# A nanobody against a winged helix-turn-helix domain

A cysteine sits in one of the helices of this binding site, with alanine, threonine and glutamine as neighbours. The target is a winged helix-turn-helix domain-containing protein from Gammaproteobacteria, and the binder is a nanobody (VHH). All structures and binding effects here are computed rather than measured, and they may be mistaken.

Target: MVEQYWVGDFFVDLSRNQISHQGECQTLAPKALAVLTCLAQNQGKVISLDTLLDTVWPDTVVSPNTLQRSIAQLRKALGDDGKVQGYIQTHAKKGYSLECEVRWGSKRAS

Starting nanobody: QVQLQESGGGLVQPGGSLRLSCAASGTRIRGGLYGWYRQAPGKERELVASILFRDNTHYAESVEGRFTISRDNVKNTLYLQMNSLKPEDTAMYYCRDYVNDSWGQGTQVTVSS

In silico complex, binder last:
């Protein structure tokens, strides 16, 4: 893996704190991208709230609202308008999963 | 405030070894995503090695098998073990924290006979 990866058709660049899609770039909070990276490393697997908090905010007491704000920012950046289930799924009382193909590195799928 | 401080550079003969350290303050190494970069005179800065959560690592082809990135969460320090050094590895080496968008000031590695 490098500092760049694809979530479906969305290009993630950790070095620039950006997600790009069809030529449009968005800058995200670095902690939100860390949450995405944790989910991407565990593509298709449900990751608990406690595991996400411990991974991205170790030794820091943060509220579940902090994680929820990061998830909301990610959903918006990944084109999830709330009408159809998007790439990030909420599993009530269990956690979150990324239900999308992840390709590590900068190479495009063609 | 996040600060990264590299050390461990120096002059070494070809075939030698060095271990670079990157001490972090104001953040926890465990919760971060890190890379080692290098920049030789007249060249662009390039990624040499990266480490993600649960110590998932990646290396540039030019250093694979010779360099190892690691971290010590107790000492809050990132490492780059460099073995079988070549003159082509001569560069200023930097650590980078992607999550905090922070760089160290660099440590010089010079490999010459």
């Amino acid at each position: 893996m490098v500092e760049q990866y694809w979530v479906g058709d969305f290009f993630v660049d950790l070095s620039r704190n950006q997600i790009s899609h069809q030529g449009e770039c968005q800058t995200l909070a670095p902690k939100a991208l860390a949450v995405l990276t944790c989910l991407a490393q565990n593509q298709g697997k449900v990751i608990s709230l406690d595991t996400l908090l411990d991974t991205v905010w170790p030794d820091t007491v943060v509220s579940p609202n902090t994680l929820q704000r990061s998830i909301a920012q990610l959903r918006k950046a990944l084109g999830d308008d709330g009408k159809v289930q998007g790439y990030i799924q909420t599993h009530a009382k269990k956690g979150y999963s990324l239900e999308c193909e992840v390709r590590w590195g900068s190479k495009r799928a063609s | 405030q996040v600060q990264l401080q590299e050390s461990g550079g120096g002059l070494v003969q070809p075939g030698g070894s060095l271990r670079l350290s990157c001490a972090a303050s104001g953040t926890r190494i465990r919760g971060g995503l890190y890379g080692w970069y290098r920049q030789a005179p007249g060249k662009e800065r390039e990624l040499v090695a990266s480490i993600l959560f649960r110590d998932n690592t990646h290396y540039a082809e030019s250093v694979e098998g010779r360099f190892t990135i690691s971290r010590d969460n107790v000492k809050n320090t990132l490492y780059l073990q460099m073995n079988s050094l070549k003159p082509e590895d001569t560069a200023m080496y930097y650590c980078r924290d992607y999550v905090n968008d922070s760089w160290g000031q660099g440590t010089q590695v010079t490999v010459s006979s």

Numbering runs sequentially along each chain and follows no antibody scheme. A script chooses the edits, always in the binder, and each variant is compared with the incumbent, the best design so far.

At the start, the binder's CDR1 forms salt bridges with the target's Asp54 and Asp59. CDR2 stretches from the target's Val2 to the helix bearing Cys38, while CDR3 meets the target's Glu3, Ser15 and Lys31.

## CDR3 and its target contacts

The R30F, Y98L variant is predicted to lose a great deal of affinity. In the incumbent, Arg30 of CDR1 pairs with the target's Asp54 and hydrogen-bonds to its backbone. Tyr98 of CDR3 hydrogen-bonds to the target's Glu3 and lies against Glu3 and Ser15. Neither replacement can make those polar bonds, but the variant has no reliable bound structure to show which loss matters.

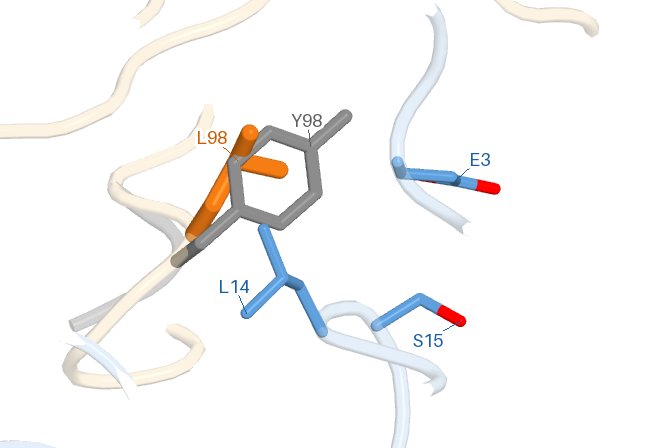
Y98L laid onto the earlier design's pose near target Glu3, Leu14 and Ser15, with the old side chain gray, the new one orange and target residues blue. In every panel, a dashed line is a polar contact in that particular model; the text follows the consensus of the predictions, so the two can differ.

The H58F, Y98F, V99P variant is assessed next, and its computed binding is far weaker than the incumbent's. The binder's His58 rests on the target's Val2, and its Val99 on the target's Lys31. The edits make position 58 nonpolar, remove the Tyr98 hydroxyl and constrain the CDR3 backbone with proline. No dependable pose emerges, and the three effects cannot be separated.

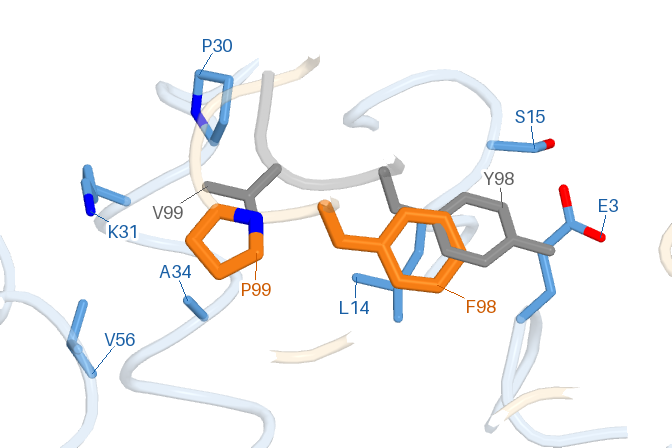
Y98F and V99P near target Glu3, Ser15, Pro30 and Lys31.

## CDR2 and the helical surface

With F53L and N56Q, the result is predicted to be a much looser binder than the incumbent. The binder's Phe53 covers the target's Ala34, Thr37, Cys38, Gln41 and Thr55. Leucine keeps the backbone hydrogen bond to Gln41 but lies against only Cys38 and Thr55, and the binder's Val99 also leaves Lys31. The longer Gln56 contacts and hydrogen-bonds to Gln41, which Asn56 only grazes. That gain apparently cannot make up for the reduced cover of the helix.

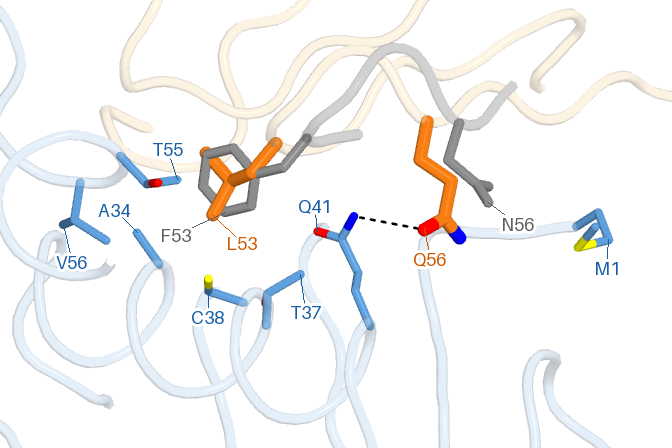
F53L and N56Q among target Ala34, Thr37, Cys38, Gln41 and Thr55.

Next to the incumbent, the G31H, H58F variant is modelled to bind far worse. The binder's Gly31 just brushes the target's Thr55, Val56 and Pro58. A histidine may crowd that spot or disfavor a loop shape that glycine allows. The complex is too uncertain to check this, or to judge Phe58 against the target's Val2.

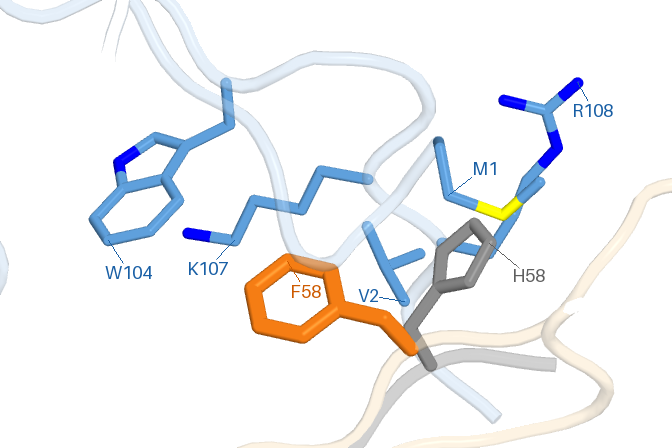
H58F near target Met1, Val2 and Trp104.

F53L, Y98F and V99P together may render the binder far less potent, according to the prediction. They shrink the side chain over the target's Cys38 while altering the CDR3 residues that meet its Glu3 and Lys31. The variant finds no trustworthy placement, and each edit has already appeared in a losing combination.

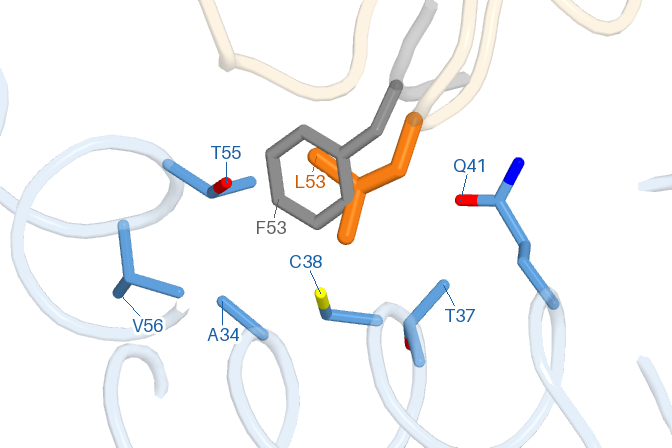
F53L laid onto the earlier design's pose beside target Ala34, Thr37, Cys38 and Thr55.

After L33F, F53I and H58F, the binder is expected to hold the target much more loosely than the incumbent does. The binder's Leu33 fits against the target's Leu14 and Thr37, where a ring would need more room. Isoleucine at 53 branches close to the backbone and lacks phenylalanine's broad face. Either could disturb the fit, but the new contacts cannot be modelled with confidence.

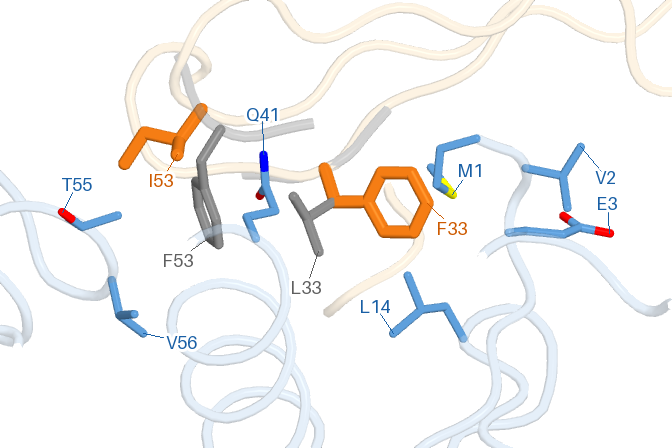
F53I and L33F laid onto the earlier design's pose near target Leu14, Gln41 and Thr55.

The F53I, H58F variant also loses heavily in predicted affinity, again without a settled pose. Leu33 is intact here, so L33F is not needed for a loss of this kind. The missing ring over the target's Ala34, Thr37 and Cys38 is a plausible cause, as with leucine at 53, although H58F is present too.

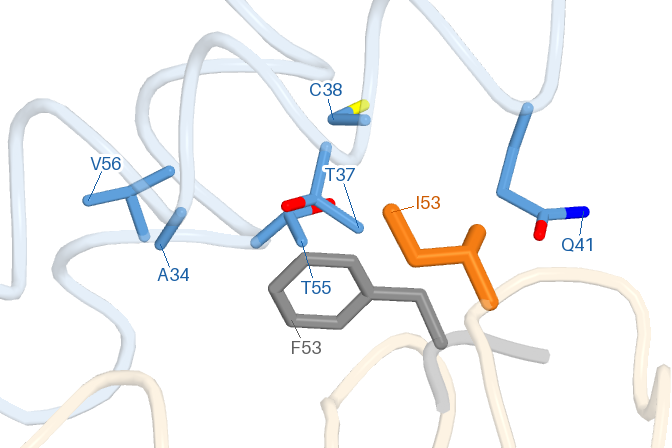
F53I beside target Ala34, Thr37, Cys38, Gln41 and Thr55.

## Around target Asn42 and Asp59

For the R28M, R54Y variant, computed binding is stronger than the incumbent's. The binder's Arg28 gives up its salt bridge with the target's Asp59, and methionine lies along Pro58 and Asp59 instead. The binder's Tyr54 keeps the hydrogen bond that arginine makes to the target's Asn42 and adds contact with Gln41. Exposed salt bridges often contribute little, so the added close contact may be worth more. Both edits are carried forward and share the credit.

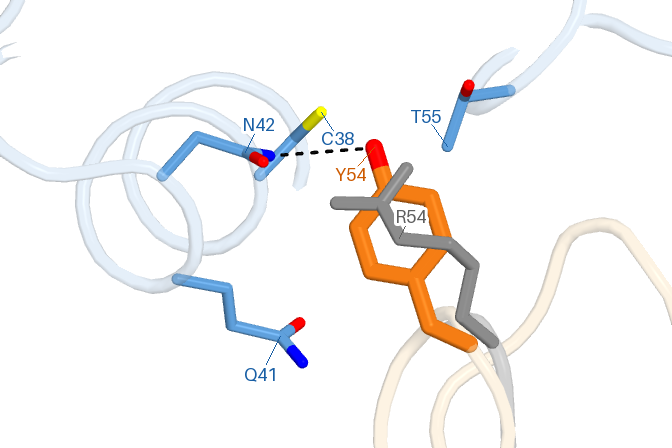
R54Y beside target Cys38, Gln41, Asn42 and Thr55.

Evaluating S50R with Y54K gives a binder predicted to be far looser than the new incumbent. The binder's small Ser50 only skims the target's Val2, and arginine puts a long, charged chain beside that nonpolar residue. Lysine at 54 can donate a hydrogen bond but has no ring to lay against the target's Gln41. These remain guesses, since the binding mode is unresolved.

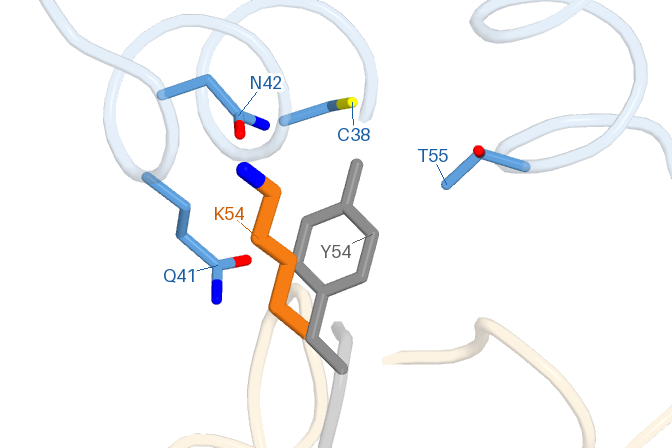
Y54K laid onto the earlier design's pose near target Cys38, Gln41 and Asn42.

Against the incumbent, the G31I, Y54E variant is computed to bind much worse. Isoleucine adds a branched side chain where the binder's glycine passes the target's Thr55, Val56 and Pro58. Glutamate replaces the ring at the target's Gln41 and Asn42 with a negative charge. No reliable complex forms in the model, though this second loss with Gly31 replaced suggests little tolerance for bulk there.

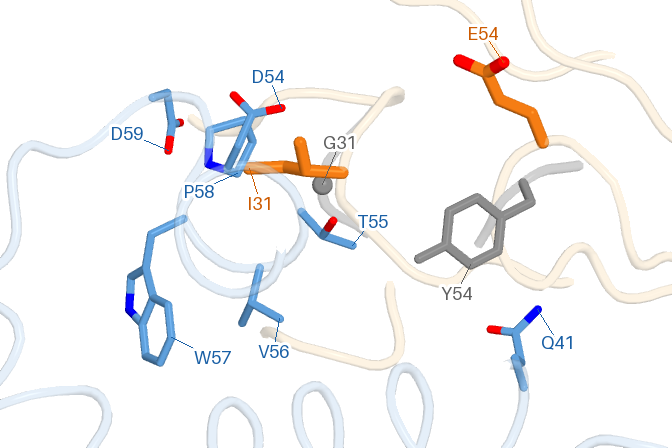
Y54E and G31I laid onto the earlier design's pose near target Gln41, Thr55, Val56 and Pro58.

M28L, R30W and Y54S may leave the binder far less potent in predicted binding. Leucine is a shorter partner than methionine for the target's Pro58, and tryptophan cannot form the salt bridge to the target's Asp54. Serine is probably too short to stand in for tyrosine at the target's Asn42. With the pose uncertain, no single edit takes the blame.

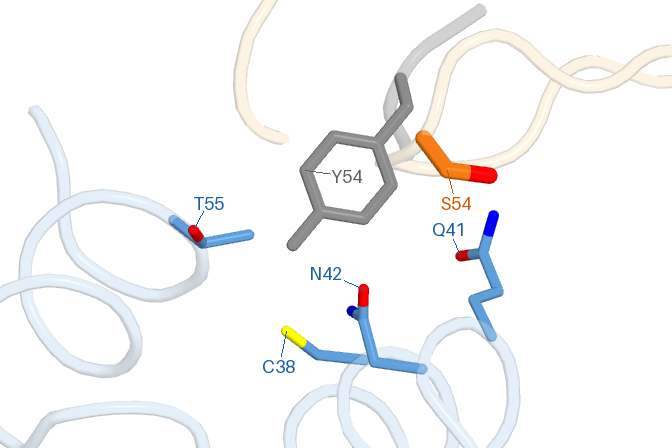
Y54S laid onto the earlier design's pose near target Cys38, Gln41 and Asn42.

## The target's N-terminal end and its surroundings

After L52D and Y98P, the modelled hold on the target is much looser than the incumbent's. The binder's Leu52 sits against the target's Gln41 and Trp104, a setting likely to suit a hydrocarbon better than a carboxylate. Proline at 98 removes the ring that meets the target's Glu3 and Ser15, and restricts the loop. The variant has no credible docked position.

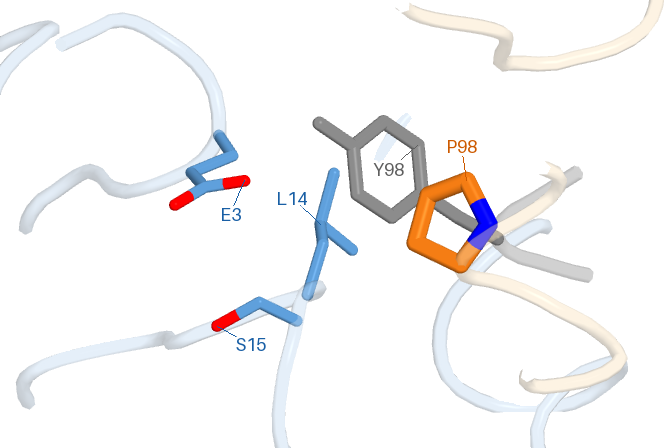
Y98P laid onto the earlier design's pose beside target Glu3, Leu14 and Ser15.

The L52I, Y54R, Y98F variant shows a large predicted loss of affinity. The edits look mild: an isomer of leucine by the target's Trp104, the original arginine by its Asn42, and a ring without a hydroxyl by its Glu3. Yet the binder no longer settles convincingly on the target, and the old contacts do not single out a cause.

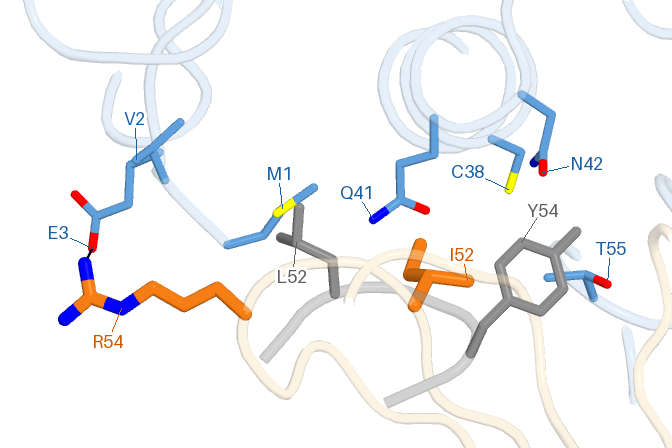
L52I and Y54R near target Val2, Glu3, Gln41 and Asn42.

The S50L, H58F variant is predicted to bind more strongly than the incumbent. The binder's Leu50 reaches the target's Val2 and Glu3, where serine hardly makes contact, and Phe58 takes over histidine's place on Val2. More nonpolar cover of the valine is a reasonable explanation. Both edits are kept. H58F has until now appeared only in losing variants, a reminder that a combination's outcome says little about each member.

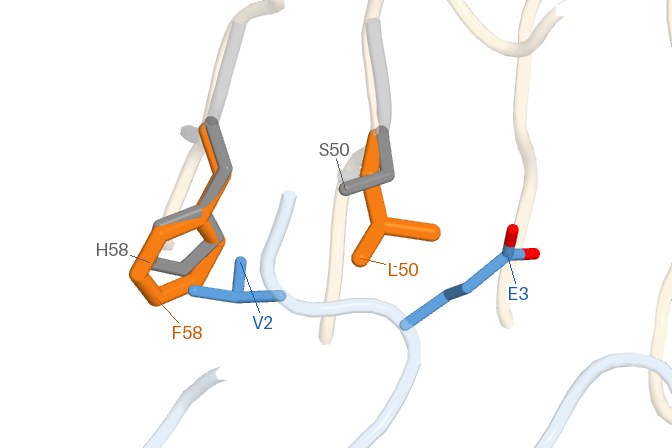
H58F and S50L beside target Val2 and Glu3.

With Y54Q and R96S under evaluation, the binder comes out far looser than the incumbent in the prediction. In this incumbent, Tyr54 leans on the target's Cys38 and still hydrogen-bonds to Asn42. The binder's Arg96 lies along the target's Ser15 and hydrogen-bonds to its backbone. Glutamine lacks the ring and serine lacks the reach, so both contacts may suffer, but no firm pose is available to confirm it.

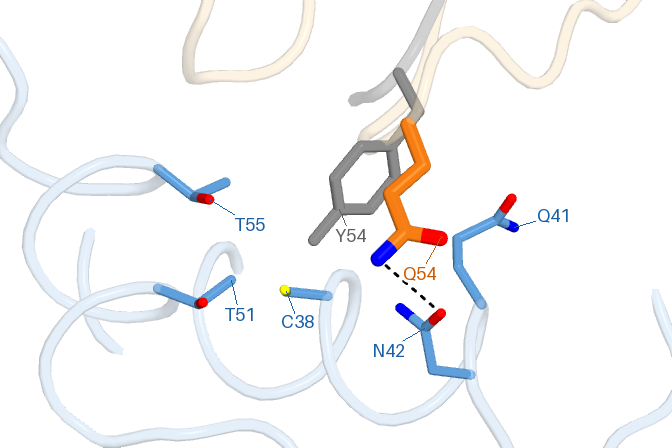
Y54Q near target Cys38, Gln41 and Asn42.

Next to the incumbent, the L50S, N56T, F58S variant is computed to bind better. The binder's restored Ser50 trades leucine's contacts for a hydrogen bond to the target's Glu3, and Thr56 hydrogen-bonds to the target's Gln41. Ser58 nestles against the target's Met1 and Val2 and bonds to the Val2 backbone.

Elsewhere, the binder's Leu52 gains contact with Val2, while its Tyr37 and Tyr98 lose their hydrogen bonds to Glu3. Small hydroxyl side chains may let CDR2 sit closer, offering a different fit from the nonpolar pair. All three changes go forward as a set.

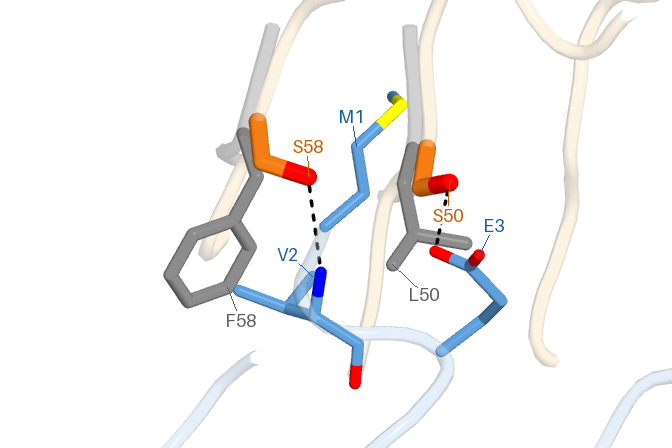
F58S and L50S beside target Met1, Val2 and Glu3.

## Around target Gln41 and Glu3

F53L with Y54N may make the binder far less potent than the incumbent, as modelled. The binder's Leu53 again keeps the target's Cys38, Thr55 and the bond to Gln41, but loses Ala34 and Thr37. Asn54 finds no lasting partner. Farther away, the binder's Met28 leaves Pro58, its Arg30 loses the salt bridge to Asp54, and its Ser50 releases Glu3. The two rings may therefore help position the whole binder.

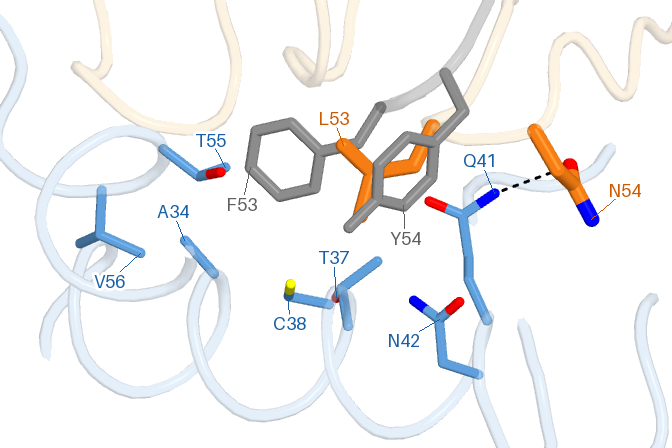
F53L and Y54N among target Ala34, Thr37, Cys38, Gln41 and Asn42.

After F53S and D101Q, the binder is predicted to grip much more loosely than the incumbent does. The binder's Ser53 keeps the backbone bond to the target's Gln41 and adds another hydrogen bond to it, but leaves Ala34, Thr37, Cys38 and Thr55. Gln101 bonds to the backbone of the target's Leu14, whereas Asp101 only grazes Asn17.

The binder's Leu33 also gains Leu14, its Tyr54 gains Cys38, and its Tyr37 replaces Ser50 in bonding to Glu3. These gains seem unable to compensate for the phenyl ring.

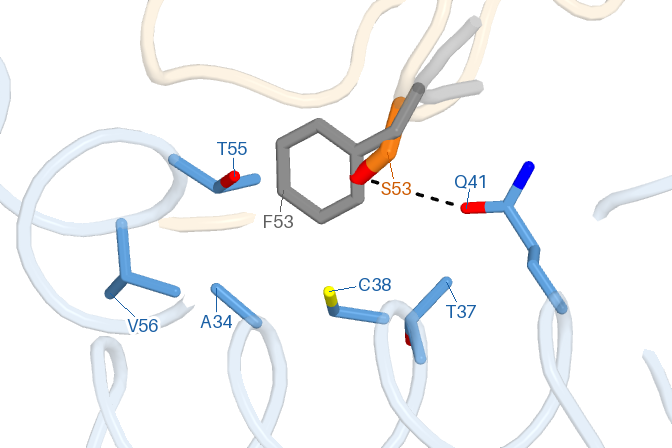
F53S beside target Ala34, Thr37, Cys38, Gln41 and Thr55.

The T56N, Y98F variant loses much of its predicted affinity. The binder's Asn56 gives up threonine's hydrogen bond to the target's Gln41, and Phe98 keeps the target's Glu3 and Ser15 but loses Leu14. The binder's Ser50 loses its bond to Glu3, and its Ser58 loses both Met1 and the bond to Val2. Its Leu33 and Val99 gain contacts with Leu14 and Pro30, respectively.

Tyr98 makes no hydrogen bond to Glu3 in this incumbent, so that bond cannot explain the result. A shift that loosens CDR2 seems more likely, and either edit could cause it.

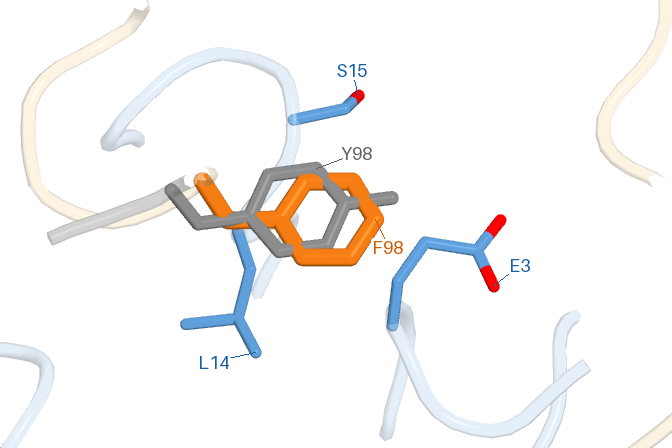
Y98F beside target Glu3, Leu14 and Ser15.

## The assembled interface

The best design overall is the L50S, N56T, F58S variant. Relative to the starting nanobody it carries R28M, R54Y, N56T and H58S, with position 50 back at serine. It is predicted to bind far better than the start, and its interface is modelled with confidence.

Final nanobody: QVQLQESGGGLVQPGGSLRLSCAASGTMIRGGLYGWYRQAPGKERELVASILFYDTTSYAESVEGRFTISRDNVKNTLYLQMNSLKPEDTAMYYCRDYVNDSWGQGTQVTVSS

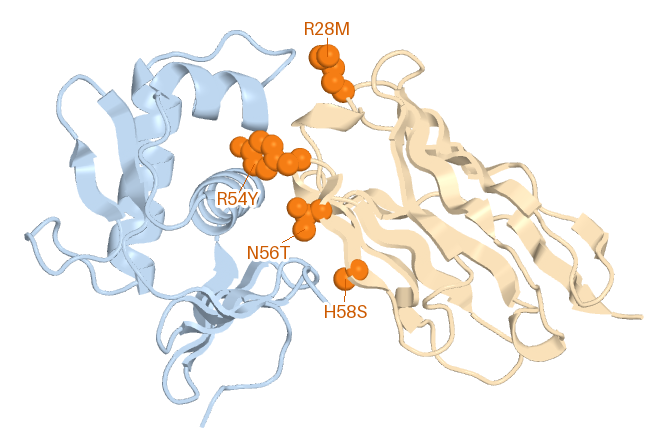
The whole final complex, with the target pale blue, the binder pale orange and side chains that differ from the start as orange spheres.

## What the target wants from a binder

The predictions favor an interface centered on CDR2. Binder position 53 wants a broad aromatic side chain over the target's Ala34, Thr37, Cys38 and Thr55, with its backbone bonded to Gln41. Position 54 does best with tyrosine, which combines a ring against Gln41 with a hydrogen bond to Asn42. Leucine at 52 spans the target's Val2, Gln41 and Trp104.

Around this center, the favored set is small and hydroxyl-bearing: the binder's Ser50 for Glu3, Thr56 for Gln41 and Ser58 for the Val2 backbone. Leucine at 50 with phenylalanine at 58 is a workable but lower-ranked alternative.

In CDR1, the predictions favor Met28 along the target's Pro58 and Asp59, Arg30 paired with its Asp54, and Leu33 against its Thr37. In CDR3, they favor Arg96 at the target's Ser15, Tyr98 across Glu3, Leu14 and Ser15, and Val99 at Lys31.

The changes to avoid are removing the ring at binder position 53 or 54, replacing Tyr98 or Arg30, adding bulk at Gly31, placing proline at 98 or 99, and introducing arginine at 50 or aspartate at 52. Every variant combines edits, so these preferences are inferred from patterns. In those patterns, extra hydrogen bonds do not rescue predicted binding once Phe53 is gone from the target's helical surface.